Scientist: The target is the protein component of ribonuclease P from Candidatus Saccharibacteria. Our nanobody sits on a surface of helices and loops, where a hydrophobic patch meets polar and charged residues.

The target sequence is: MLERRFRFHGQGGLRWLYRKGRSVSNQHMSLKYSRNASRVHSRFTVVVTKKVYKAAAKRNRIRRRVYEIVRRHWQQIEAPYDIALTVRDPLALVMPPEELSQAVLGLLASARLLKNQQVEGGLK

The starting nanobody is: QVQLQESGGGLVQAGGSLRLSCAASGNIFSLYAMGWYRQAPGKEREFVAAISNRGKTEYADSVKGRFTISRDNAKNTVYLQMNSLKPEDTAVYYCASGFGNYWGQGTQVTVSS

Colleague: All structures and outcomes here come from predictions of the interface, not from measurements. Numbering is sequential along each chain, with no antibody scheme. Initially, binder Ala33, Phe47 and Ser52 cover target Pro90, Leu91 and Val94, while the backbone of binder Gly98 hydrogen-bonds to target His28 and Glu99.

Scientist: What do Ile51Val and Ser52Glu do in the first round?

Colleague: Predicted affinity falls sharply. In CDR2, Ser52 rests against target Val94, which Ile51 only grazes. The variant has no reliable pose, but a charge beside that hydrophobic residue may be costly.

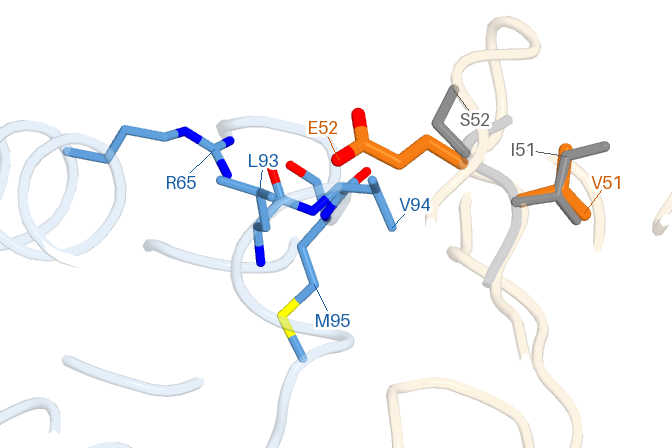
Ser52Glu and Ile51Val are laid onto the earlier pose, with old side chains gray, new ones orange, and target Arg65, Leu93, Val94 and Met95 blue. Throughout, dashed lines are the polar contacts of just the one model drawn; the description keeps to bonds found in a majority of the models.

Scientist: And Asn53Met with Gly98Lys?

Colleague: Predicted binding is greatly reduced. Asn53 in CDR2 originally contacts target Pro96, and Gly98 brings CDR3 against the target. Lysine might obstruct that approach, though the pose is uncertain and neither change is isolated.

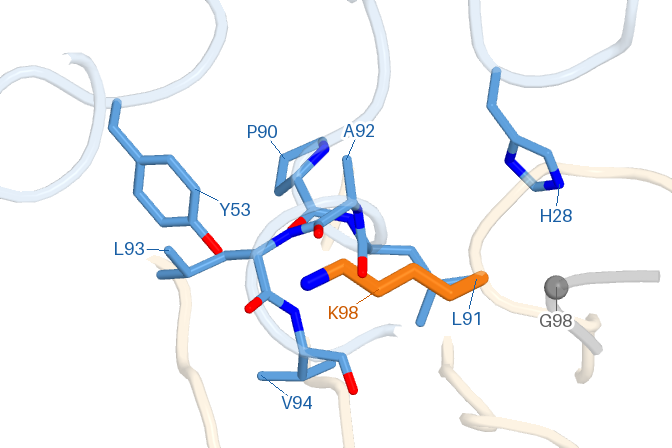
Gly98Lys is overlaid on the earlier pose near target His28, Leu91 and Val94.

Scientist: What about Leu31Phe and Asn101Asp?

Colleague: The pair is far inferior by the score, with no dependable pose. Leu31 in CDR1 merely brushes target Pro96 and Glu99, as Asn101 in CDR3 does target Gln27. Such light contacts don't explain the loss.

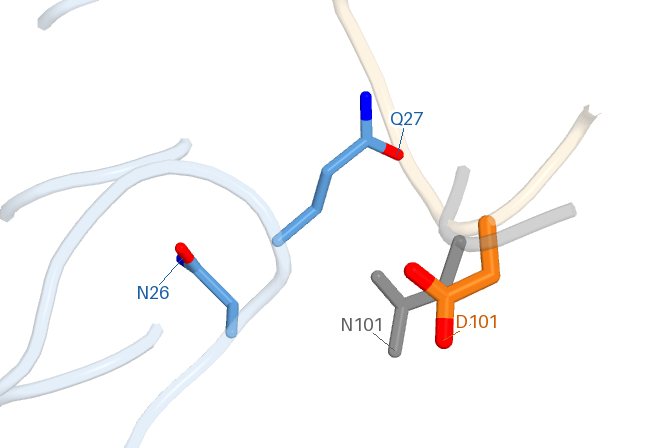
Asn101Asp appears with target Asn26 and Gln27.

Scientist: How do Met34Asn and Gly35Ser fare?

Colleague: The modelled interaction gets much weaker, and its geometry is unresolved. Both original CDR1 residues only skim target Leu91. Position 34 usually faces a nanobody's core, so a polar replacement may disturb the fold.

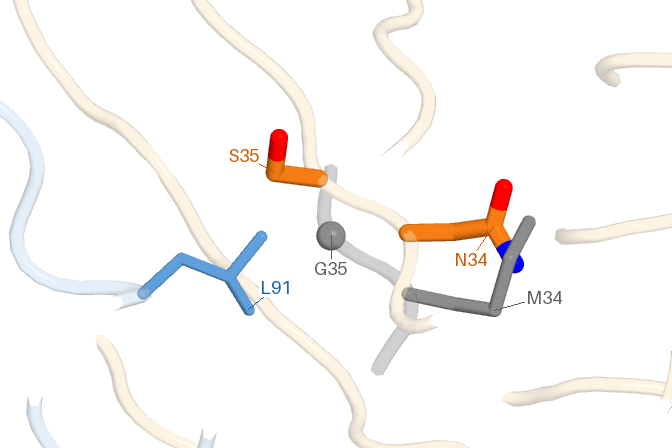
Gly35Ser and Met34Asn are shown with target Leu91.

Scientist: What does Glu58Leu do?

Colleague: Predicted affinity rises, making this the best design so far. The CDR2 glutamate forms a salt bridge with target Lys58 and touches Leu93 and Val94. Leucine instead lies against target Tyr53, Lys58, Pro90 and Leu93, suggesting that hydrophobic contact outweighs the bridge. A like-charge approach between binder Lys64 and target Lys58 also disappears.

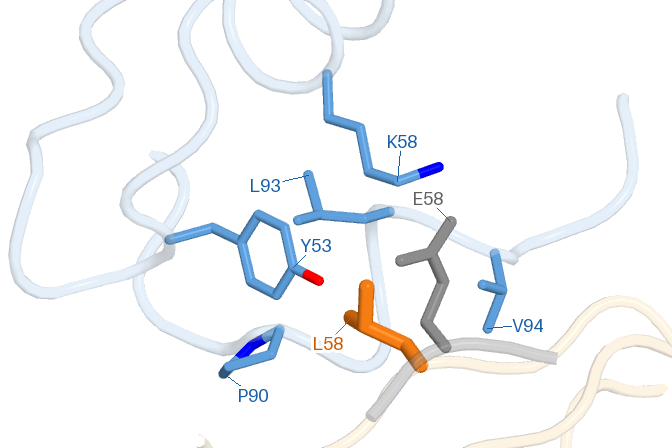
Glu58Leu sits among target Tyr53, Lys58, Pro90, Leu93 and Val94.

Scientist: With Leu58 kept, what about Asn101Thr?

Colleague: It makes a much poorer predicted binder that cannot be placed reliably. Asparagine hardly touches target Gln27, so the cause may be threonine's branching altering the loop.

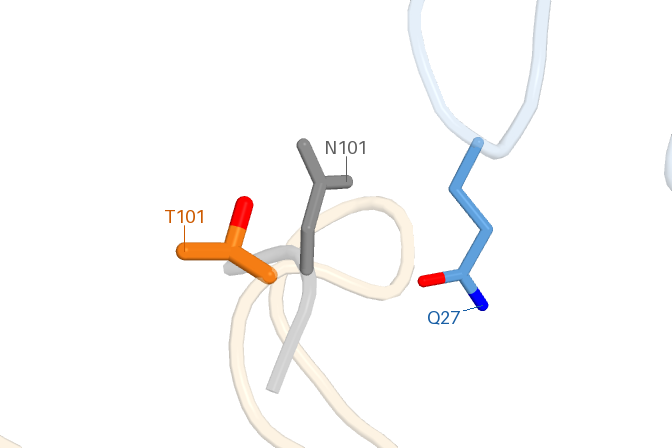
Asn101Thr is laid onto the earlier pose beside target Gln27.

Scientist: And Leu31Glu with Tyr59His?

Colleague: Predicted binding is reduced. Before and after, position 31 grazes target Pro96 and Glu99, and position 59 in CDR2 grazes target Tyr53. Contacts are actually gained elsewhere, so repulsion from target Glu99 is only a tentative explanation.

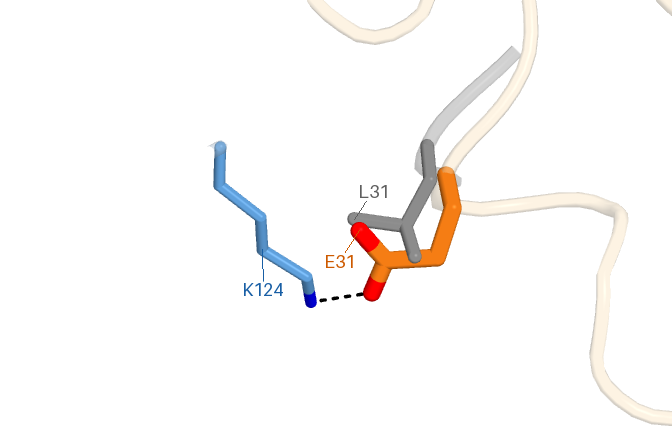
Leu31Glu is drawn with target Lys124.

Scientist: What happens with Phe99Tyr and Gly100Ser?

Colleague: The modelled interaction gets stronger, and both CDR3 changes are kept. Whereas phenylalanine scarcely reaches target Glu99, tyrosine hydrogen-bonds to its backbone and rests against it and target Gln102. Ser100 brushes target Gln27, as glycine does, and also His28. Among other shifts, binder Ser97 gains a backbone hydrogen bond to target His28. Tyrosine's hydroxyl plausibly helps, but the two changes aren't separated.

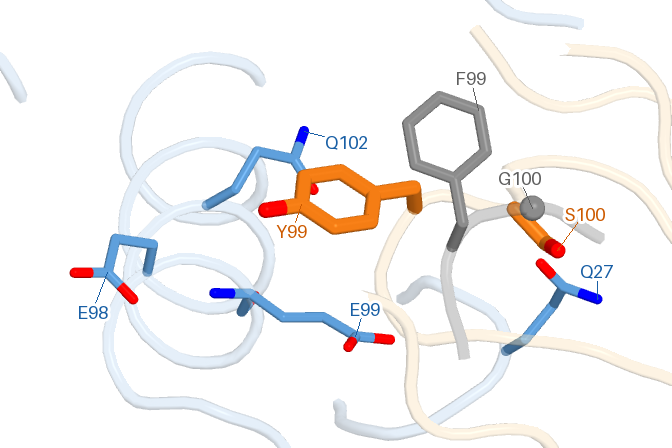
Phe99Tyr and Gly100Ser appear with target Gln27, Glu98, Glu99 and Gln102.

Scientist: What about Leu31Lys?

Colleague: Predicted binding is essentially unchanged, so leucine stays. Either side chain only skims target Pro96 and Glu99, and lysine gains no salt bridge.

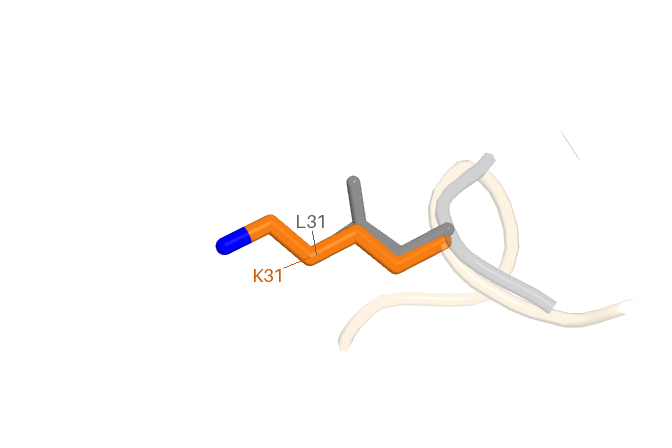
Leu31Lys is shown with no target residue close enough to draw.

Scientist: And Gly98Phe?

Colleague: Predicted affinity falls steeply. The ring contacts target His28, Met95 and Ala103, but glycine's backbone bond to target Glu99 goes. Binder Tyr99 also loses contact with target Gln102, and binder Tyr102 its bond to target Gln27. The bulk seems to displace CDR3.

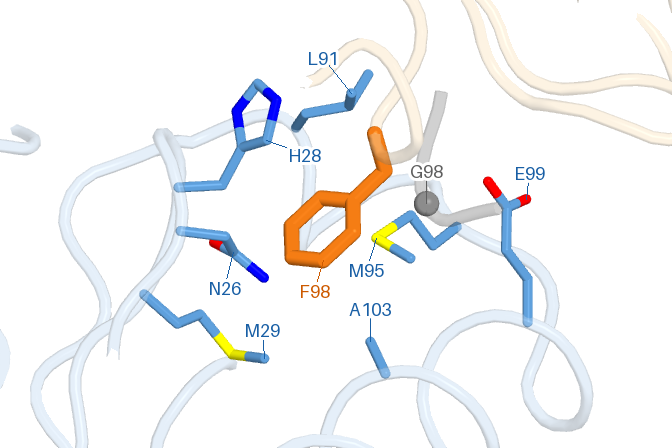
Gly98Phe is shown among target His28, Met95, Glu99 and Ala103.

Scientist: How does the round with Asn101Glu and Tyr102Glu go?

Colleague: That variant is far inferior by the score. In the best design so far, both positions bond through their backbones to target Gln27. Adjacent negative charges might distort this stretch, though no trustworthy pose shows it.

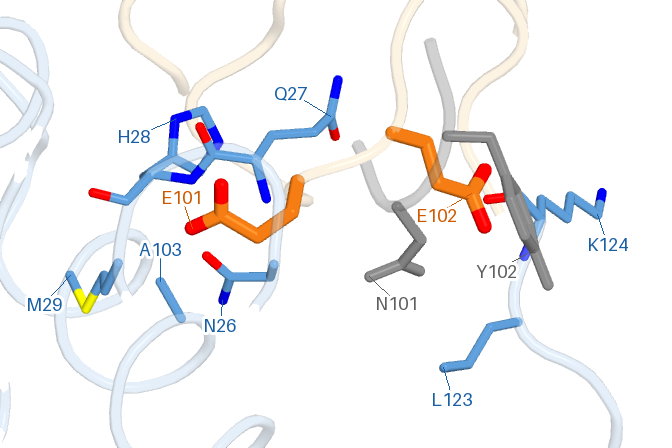
Asn101Glu and Tyr102Glu are overlaid on the earlier pose near target Asn26, Gln27 and His28.

Scientist: What does Ala50Trp do?

Colleague: Predicted binding is severely reduced, leaving the pose unsettled. This CDR2 alanine lies just within reach of target Leu91 and Val94, probably with too little room for tryptophan.

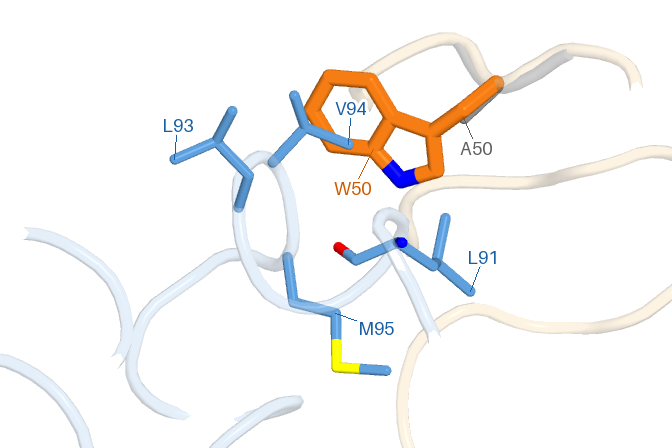
Ala50Trp is laid onto the earlier pose by target Leu91, Leu93, Val94 and Met95.

Scientist: And Ser52Phe?

Colleague: The modelled interaction gets far weaker, with no convincing placement. Serine fits against target Val94. Phenylalanine suits that residue chemically, so size is the likelier problem, as it may also be for glutamate.

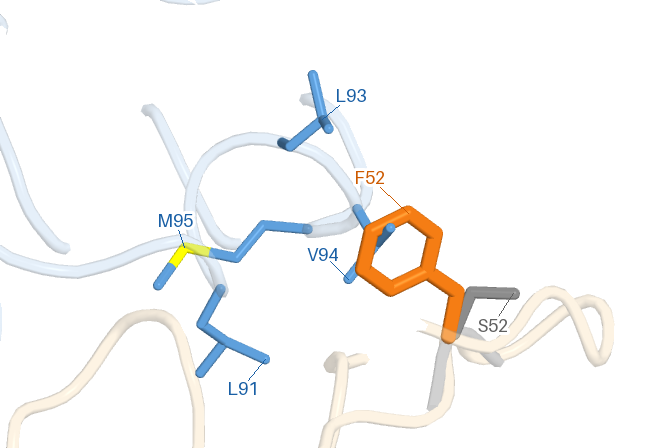
Ser52Phe is overlaid on the earlier pose near target Leu91, Leu93, Val94 and Met95.

Scientist: What about Leu58Ile with Gly98Lys?

Colleague: Together they give a much poorer predicted binder. Isoleucine keeps target Pro90, Leu93 and Val94 but loses Tyr53. Lysine touches target Glu99 and hydrogen-bonds to Gln102, yet forfeits the backbone bond to Glu99, and binder Tyr99 stops packing against both. This resembles Gly98Phe, although either change could contribute.

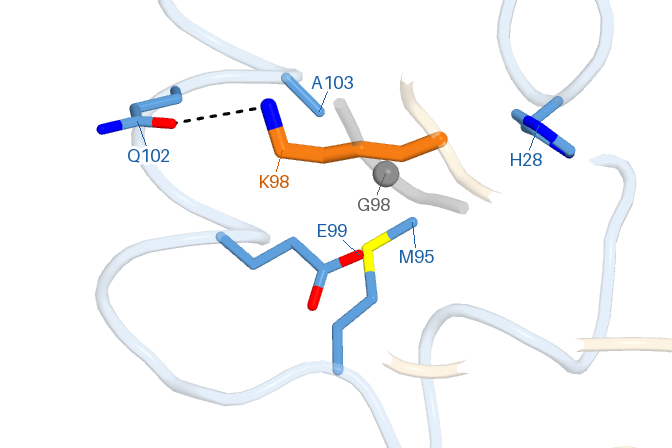
Gly98Lys appears with target His28, Met95, Glu99 and Gln102.

Scientist: How do Ile28Thr and Asn101Gly fare?

Colleague: Predicted binding is improved, and both join the best design so far. Position 28 in CDR1 has no stable target contact either way, and position 101 keeps its backbone bond to target Gln27. Contacts don't explain the gain, though glycine might ease the loop's turn.

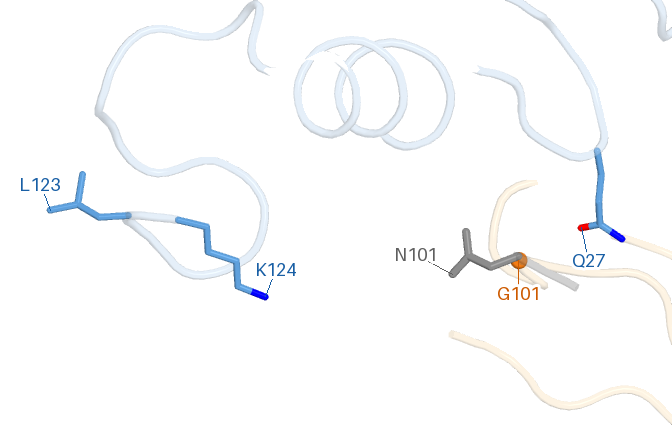
Asn101Gly is drawn with target Gln27, Leu123 and Lys124.

Scientist: And Ser52Pro with Ser97Arg?

Colleague: Predicted affinity falls heavily, and no clear pose emerges. Beforehand, Ser52 touches target Val94 and Ser97 in CDR3 bonds to target His28. Proline could reshape CDR2, or arginine could crowd the interface.

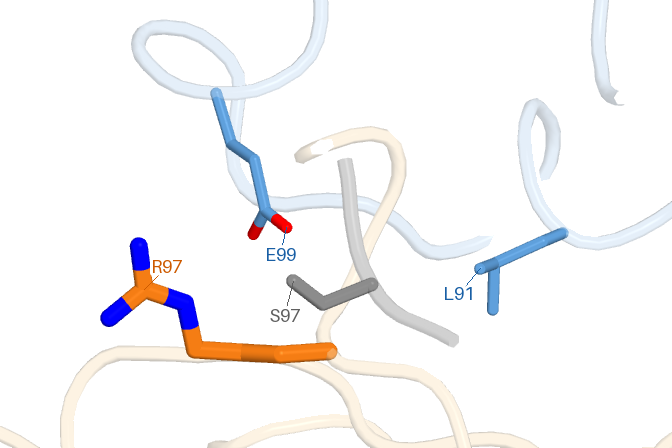
Ser97Arg is shown with target Leu91 and Glu99.

Scientist: What does Ser97Leu do?

Colleague: Predicted binding is greatly reduced. The backbone bond from position 97 to target His28 vanishes, and leucine finds no lasting contact. Binder Tyr99 loses its bond to the backbone of target Glu99, Ser100 its bond to target Gln27, and Asp61 its salt bridge with target Lys54. New backbone bonds from binder Gly98 and Tyr99 suggest a shifted loop.

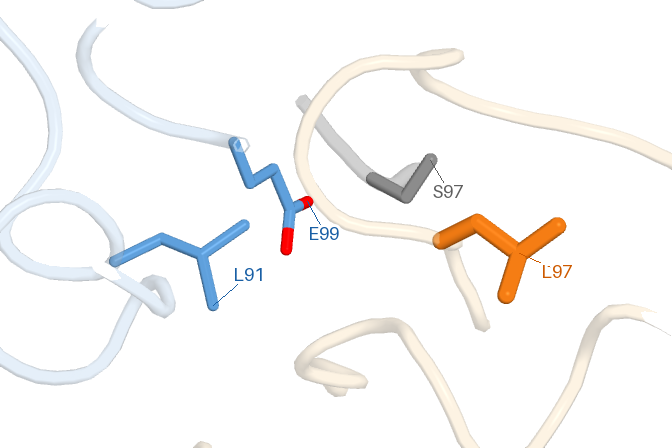
Ser97Leu appears beside target Leu91 and Glu99.

Scientist: Which design is best overall?

Colleague: The one carrying Ile28Thr, Glu58Leu, Phe99Tyr, Gly100Ser and Asn101Gly. It is far superior to the start by the score, with a confidently predicted interface.

Its sequence is: QVQLQESGGGLVQAGGSLRLSCAASGNTFSLYAMGWYRQAPGKEREFVAAISNRGKTLYADSVKGRFTISRDNAKNTVYLQMNSLKPEDTAVYYCASGYSGYWGQGTQVTVSS

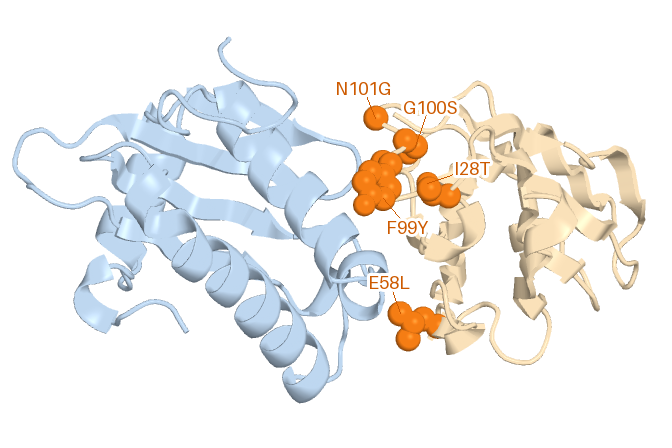
The whole complex shows the target pale blue, the binder pale orange, and side chains differing from the start as orange spheres.

Scientist: So what does this target want from a binder?

Colleague: The predictions favor small residues at binder positions 50 and 52, near target Val94, and leucine at 58 against target Tyr53, Leu93 and Val94. In CDR3, they favor compact Ser97 and Gly98, whose backbones bond to target His28 and Glu99. Tyr99 against target Glu99 and Gln102, with Ser100 and Gly101 bonding to target Gln27, also fits, although those residues arrive in paired changes.

The framework contributes too, through positions never varied: Tyr37 hydrogen-bonds to target Asp89, Phe47 covers target Pro90, and Glu44 and Asp61 form salt bridges with target Lys51 and Lys54.

The predictions disfavor bulk at binder positions 50, 52, 97 and 98, and threonine at 101. Extra side-chain contacts appear to be a poor trade when they cost the backbone hydrogen bonds of CDR3.